How does a small helical protein grip a surface where greasy side chains sit among charged and polar ones? On the PurS subunit of phosphoribosylformylglycinamidine synthase, from a candidate division WOR-3 bacterium, the site spans loops, helices and strands, and a binder must cover its nonpolar parts without stranding polar groups away from water.

The target sequence: MPDFRVSVIVRMREDLPEPQGMALEKVLKRLGYDKIREIRVGKVIEFNASGESKEEVKKVVENLAKSIFSNPVIEDFEIRIEEQ

The starting minibinder, 94 residues long: SEEEELAKMVEKYLEILKKNYPDYDPDIEKTAKKIIKVFKEAEKAEGDPKKRKELKKKIKKLFEELIKLLKKQGKNPDYDEFIQNFKAMMLLLD

Predicted complex (target, then binder):
């Protein structure tokens, strides 16, 4: 059965301020890195998944990303899948 | 100002919470609105460092209260991401 490497990239919605990135930006400005702006922090969930096809794995992962890996009320996600 | 930006951030997150979780505990909105009000008071106290320090302490306690209210709901609804963002907002007070 084919094996796939999956990365689910989760970010705050672009229309929402992201306060953890703002806190990092404040620290960097204090340290003199004032040419770095608009920092946003997100998360990446990576795993292996087995399935008969890339399309089958993608459907399962999309459902998990919507329900478990992210909160679609305030987050967006992007899925990357590579066959191994 | 930082206080105005933080107040707008809380307001934006409250609006999204209310829209998507219509059964929210009214105390969540009440506490969030207090946070917004005290941020606006802190903005008007620019030039009075003692007063701003007192108001920031009050805001921090109100954020802690808000987080407790959100946690009390457990996973029904699941407010985990809102909690994390409100915690991150508290870091901006320091």
């Amino acid at each position: 059965m084919p094996d796939f490497r999956v990365s689910v990239i989760v970010r705050m919605r672009e229309d929402l301020p992201e306060p953890q990135g703002m806190a990092l930006e404040k620290v960097l400005k204090r340290l003199g890195y004032d040419k770095i702006r608009e920092i946003r922090v997100g998360k990446v969930i990576e795993f292996n998944a087995s399935g008969e096809s890339k399309e089958e794995v993608k459907k399962v992962v999309e459902n998990l990303a919507k329900s478990i890996f992210s909160n679609p009320v305030i987050e967006d996600f992007e899925i990357r899948i590579e066959e191994q | 100002s930082e206080e105005e930006e933080l107040a707008k951030m809380v307001e934006k997150y409250l609006e999204i919470l209310k829209k998507n979780y219509p059964d929210y505990d009214p105390d969540i909105e009440k506490t969030a609105k207090k946070i917004i009000k005290v941020f606006k008071e802190a903005e008007k106290a620019e030039g009075d460092p003692k007063k701003r320090k007192e108001l920031k302490k009050k805001i921090k306690k109100l954020f802690e209260e808000l987080i407790k209210l959100l946690k009390k709901q457990g996973k029904n609804p699941d407010y985990d991401e809102f909690i994390q963002n409100f915690k991150a907002m508290m870091l901006l007070l320091d």

All structures and outcomes here are computed from predicted complexes, and none is measured. Each design is made from the best so far, the baseline, and compared with it. Swapped residues are the binder's, and the residues they touch are the target's.

What happens with phenylalanine in place of both Met9 and Asn20? On the binder's first helix, Met9 rests against Pro17, Pro19 and Met22, and Asn20 against Val73. The design ranks far lower, with no reliable binding arrangement. Either ring may be too bulky, but their effects cannot be separated.

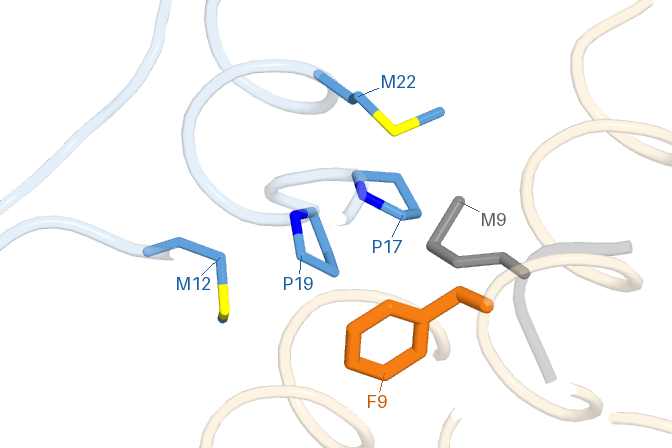
Phenylalanine in place of Met9 near target Met12, Pro17, Pro19 and Met22, with the old side chain gray, the new one orange and target residues blue. In every panel, a dashed line is a polar contact in that particular model; some don't hold up in repeat predictions, and the text doesn't count them.

How does methionine fare in place of Leu92? This fourth-helix leucine lies against Pro19, Met22 and Ala23, and its backbone hydrogen-bonds to Lys26. The modelled interface deteriorates sharply, and the binder's placement becomes uncertain. Both residues are nonpolar, so leucine's branched shape probably matters.

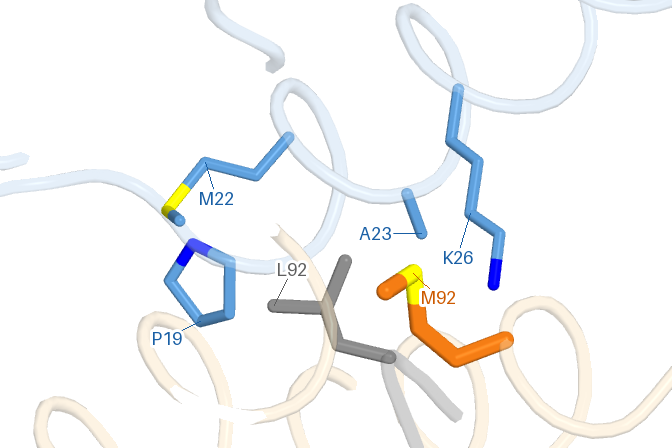
Methionine in place of Leu92, with target Pro19, Met22, Ala23 and Lys26.

What about glycine in place of Ala88 and phenylalanine in place of Met89? Both old residues, on the fourth helix, touch Pro19, and Ala88 also meets Gln20. The design ranks higher and becomes the baseline. Gly88 only grazes Pro19 while Phe89 lies against it, and binder residues Met9, Phe82 and Asn85 each lose a contact. A ring may suit proline's flat face, with glycine making room, though neither swap is tested alone.

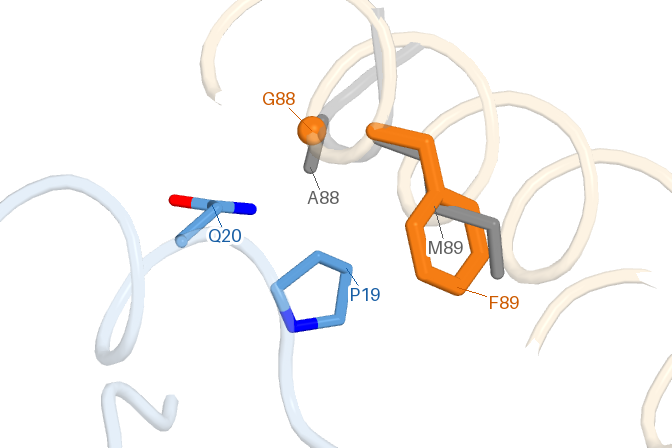
Glycine in place of Ala88 and phenylalanine in place of Met89, with target Pro19 and Gln20.

What does tyrosine do in place of Phe82, which sits against Ile74? The ranking is essentially unchanged, and the baseline keeps phenylalanine. Tyrosine makes the same contact, so its hydroxyl seems to add little and cost little.

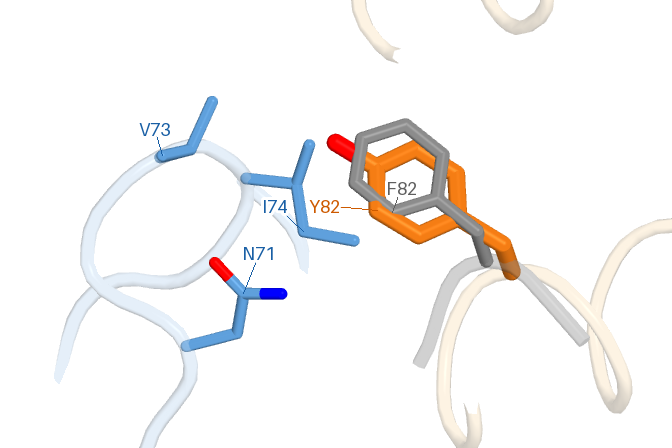
Tyrosine in place of Phe82, with target Asn71, Val73 and Ile74.

And tyrosine in place of Glu81? In the baseline, this glutamate forms a salt bridge with Lys43 and touches Asn71, Ile74 and the like-charged Glu75. The design ranks far lower and yields no trustworthy complex. The ring may be too large for this spot.

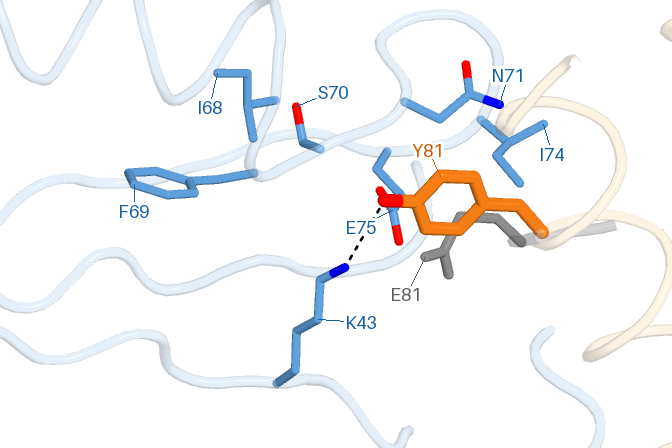
Tyrosine in place of Glu81, with target Lys43, Ile68, Phe69, Ser70, Asn71, Ile74 and Glu75.

What follows from leucine in place of Met9, which now touches Pro17 and Met22? The modelled interface deteriorates greatly. Leucine keeps both partners, so the contacts do not explain the drop. Methionine's slender, flexible chain may simply fit better.

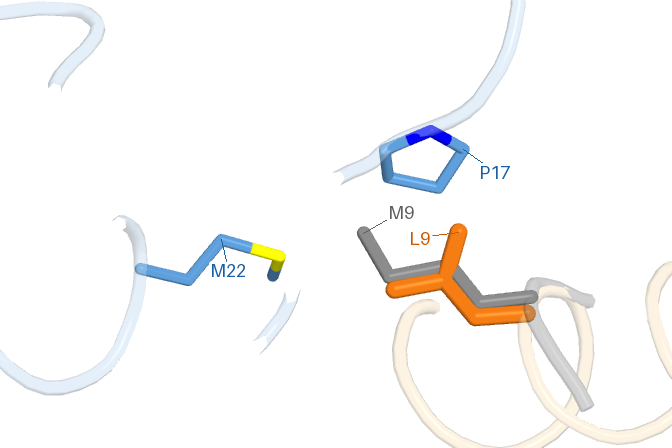
Leucine in place of Met9, with target Pro17 and Met22.

How about lysine in place of Asn20, glutamine in place of Glu81 and isoleucine in place of Phe82? Asn20 touches Val73, Glu81 pairs with Lys43, and both Glu81 and Phe82 meet Ile74. This design ranks much lower, without a dependable docking position. A charge beside valine or the loss of a ring could contribute, but no swap can be singled out.

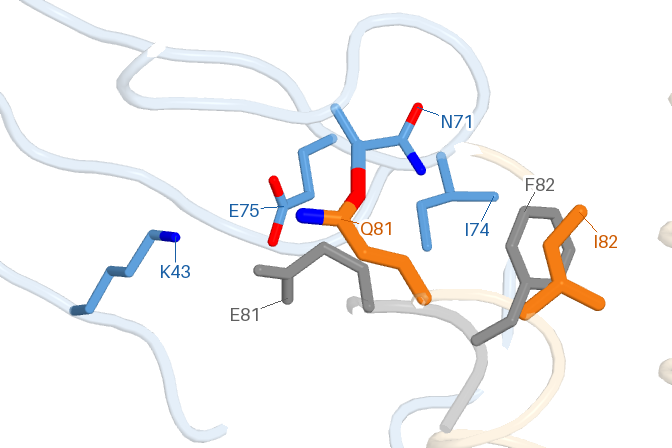
Glutamine in place of Glu81 and isoleucine in place of Phe82, with target Lys43, Asn71, Ile74 and Glu75.

What results from lysine in place of Met9 and glutamate in place of Leu92? The old residues share Met22 and between them cover Pro17, Pro19 and Ala23. The design ranks lower. Lys9 keeps methionine's partners, but Glu92 retains only Met22 and loses the backbone bond to Lys26. Elsewhere, binder Tyr13 reaches Ile74 and Phe89 reaches Met22, while binder Glu2 loses its salt bridge with Lys26. Charges probably suit this nonpolar patch poorly.

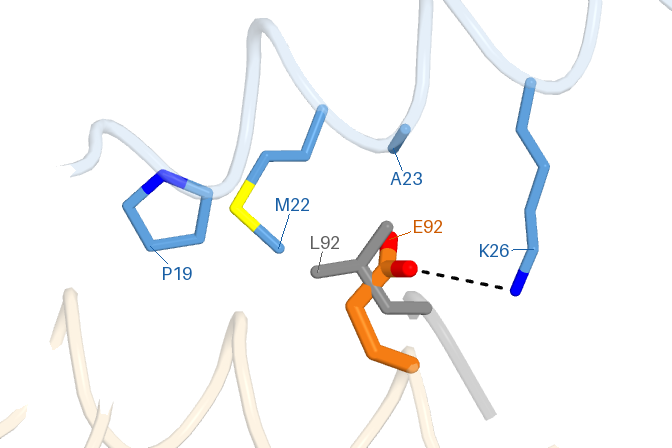
Glutamate in place of Leu92, with target Pro19, Met22, Ala23 and Lys26.

What if glutamine stands in place of Asn85, lysine in place of Gly88 and valine in place of Leu92? All three old residues face Pro19, the glycine only faintly. The modelled interface deteriorates severely, leaving no convincing complex. Longer chains may crowd the proline, or valine may fall short of it.

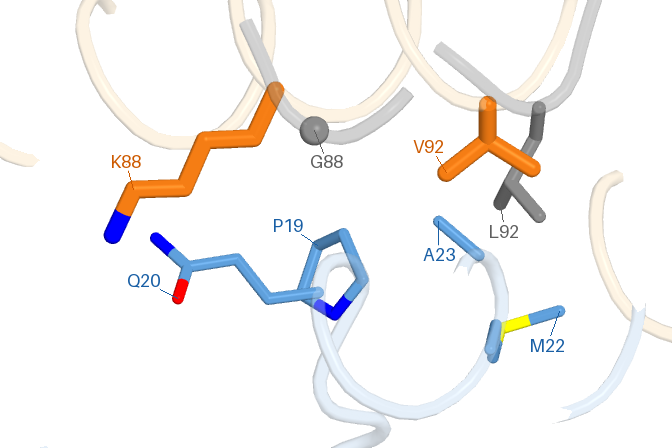
Valine in place of Leu92 and lysine in place of Gly88, with target Pro19, Gln20, Met22 and Ala23.

What is the effect of tyrosine in place of Phe89, which lies on Pro19? The design ranks far lower, and the binder finds no settled position. Only a hydroxyl is added, so this spot probably lacks the room or the polar partner that it needs.

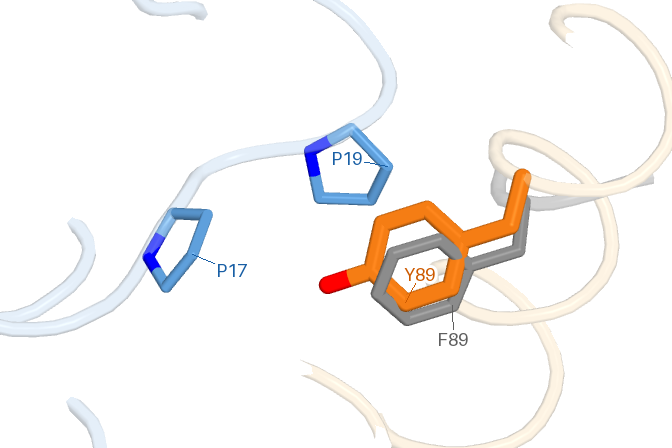
Tyrosine in place of Phe89, with target Pro17 and Pro19.

Where do threonine in place of Ile16 and phenylalanine in place of Glu81 lead? Ile16 touches Leu16 of the target, and Glu81 pairs with Lys43 beside Ile74. The design ranks much lower, with no credible arrangement. The result echoes tyrosine at binder position 81, although threonine's smaller, more polar side chain may also hurt.

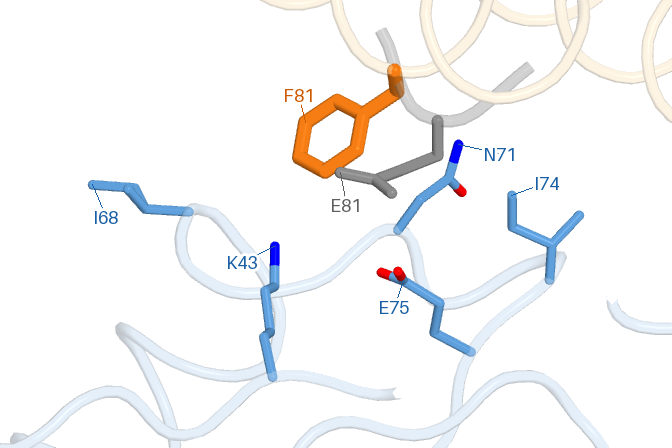
Phenylalanine in place of Glu81, with target Lys43, Ile68, Asn71, Ile74 and Glu75.

How do tyrosine in place of Lys12 and arginine in place of Asn20 perform? Lys12 lies along Leu16 and hydrogen-bonds to the backbone of Asp15, while Asn20 touches Val73. The modelled interface deteriorates markedly, and the complex is no longer reliable. Every enlargement of Asn20 has accompanied a steep drop, suggesting limited room, but always alongside other swaps.

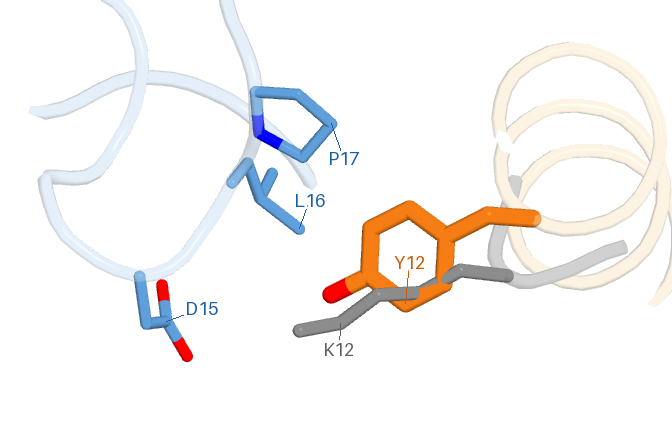
Tyrosine in place of Lys12, with target Asp15, Leu16 and Pro17.

What comes of leucine in place of Val10 and phenylalanine in place of both Tyr13 and Asn85? Val10 has no lasting target contact, and Asn85 touches Pro19. Tyr13 meets Met12, Leu16 and Pro17, and hydrogen-bonds to the Pro17 backbone. The design ranks lower. Leu10 still makes no steady contact, Phe13 gains Ile74 but lacks the hydrogen bond, and Phe85 touches Pro19 while binder Phe89 loses it. The missing bond or competition between rings could be responsible.

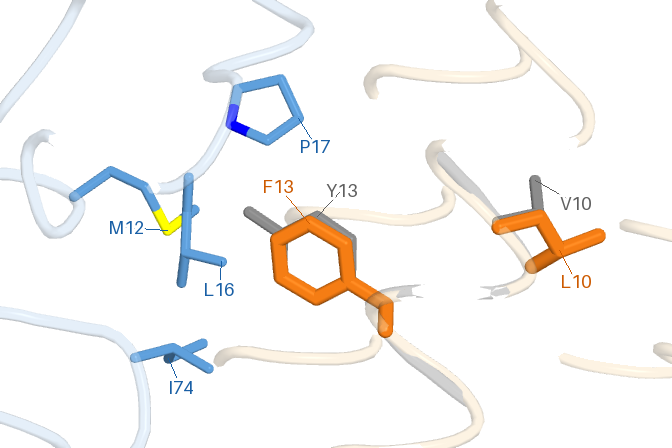
Phenylalanine in place of Tyr13 and leucine in place of Val10, with target Met12, Leu16, Pro17 and Ile74.

What about leucine in place of Lys12, lysine in place of Pro77 and arginine in place of Gln84? Lys12 touches Asp15 and Leu16, while the other two, on the fourth helix, have no consistent partner. The modelled interface improves, and all three swaps carry forward. Leu12 gives up the Asp15 bond but keeps Leu16, Lys77 reaches Ile68, and Arg84 meets Gln20 and hydrogen-bonds to it through its own backbone. Binder Leu91 also gains Ala23. Broader coverage probably helps, though the credit cannot be divided.

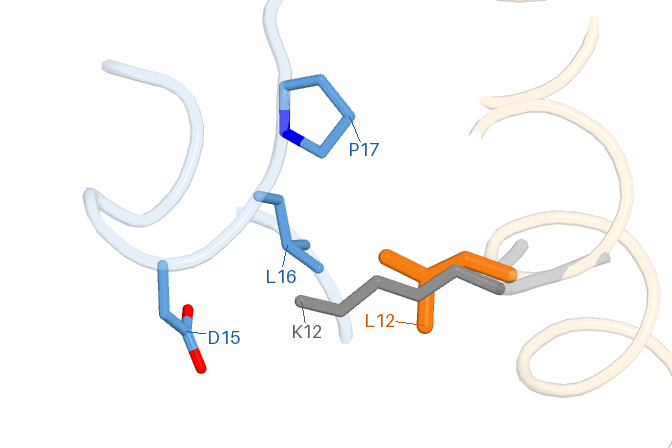
Leucine in place of Lys12, with target Asp15, Leu16 and Pro17.

What happens with phenylalanine in place of Tyr13 and aspartate in place of Asn85? Tyr13 now touches Ile74 as well as its earlier partners, and Asn85 still meets Pro19. The design ranks far lower, with no dependable placement. Removing the hydroxyl or putting a charge against proline could each be costly.

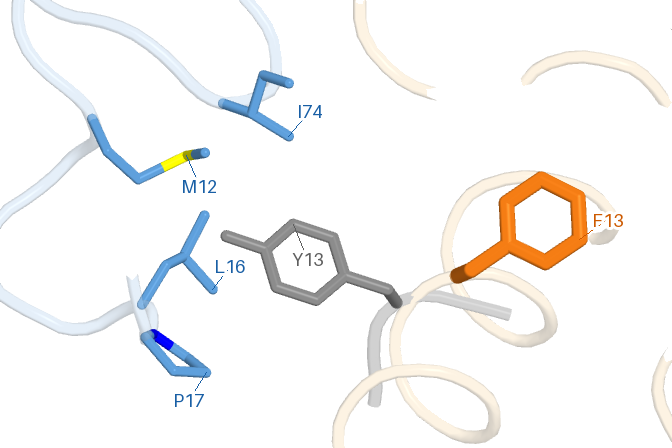
Phenylalanine in place of Tyr13, with target Met12, Leu16, Pro17 and Ile74.

What does proline do in place of Glu81, which still pairs with Lys43 and touches Asn71, Ile74 and Glu75? The design ranks higher and takes over as the baseline. Proline loses the salt bridge but keeps the other partners, while binder Leu12 gains Pro17 and Ile16 gains Ile74. Aromatic and glutamine variants also removed the negative charge near Glu75, so charge relief alone is an unlikely explanation. Proline's compactness may let the surfaces settle together.

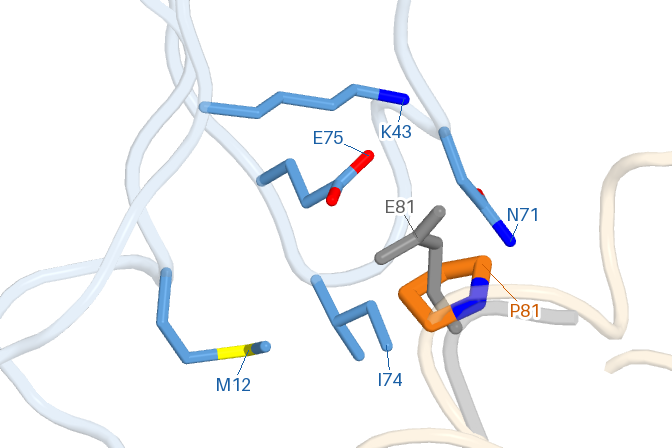
Proline in place of Glu81, with target Met12, Lys43, Asn71, Ile74 and Glu75.

This design is the best overall, ranking far above the start with a confidently predicted interface. It carries Leu12, Lys77, Pro81, Arg84, Gly88 and Phe89. Here Arg84 forms a salt bridge with Glu75, although it lies near the like-charged Lys43, and Lys77 hydrogen-bonds to the Ser70 backbone.

Its sequence: SEEEELAKMVELYLEILKKNYPDYDPDIEKTAKKIIKVFKEAEKAEGDPKKRKELKKKIKKLFEELIKLLKKQGKNKDYDPFIRNFKGFMLLLD

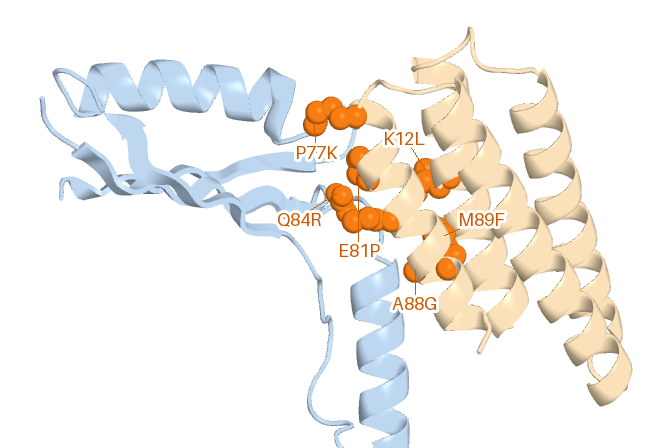
The whole final complex, with the target pale blue, the binder pale orange and side chains that differ from the start as orange spheres.

Around the target's Pro17, Pro19, Met22 and Ala23, the predictions favor closely fitted nonpolar side chains: binder Met9, Phe89 and Leu92, where even conservative swaps rank far lower. Along the target's Leu16 and Pro17, they favor binder Leu12, Ile16 and Tyr13 with its hydrogen bond, though these are tested only in combinations. Against the target's Ile74, they favor compact proline at binder position 81 and either phenylalanine or tyrosine at 82, with Lys77 and Arg84 supplying polar contacts nearby. They argue against an aromatic ring at binder position 81 and a hydroxyl at 89 and, less certainly, against charges on the nonpolar patch or extra bulk at binder positions 20, 85 and 88.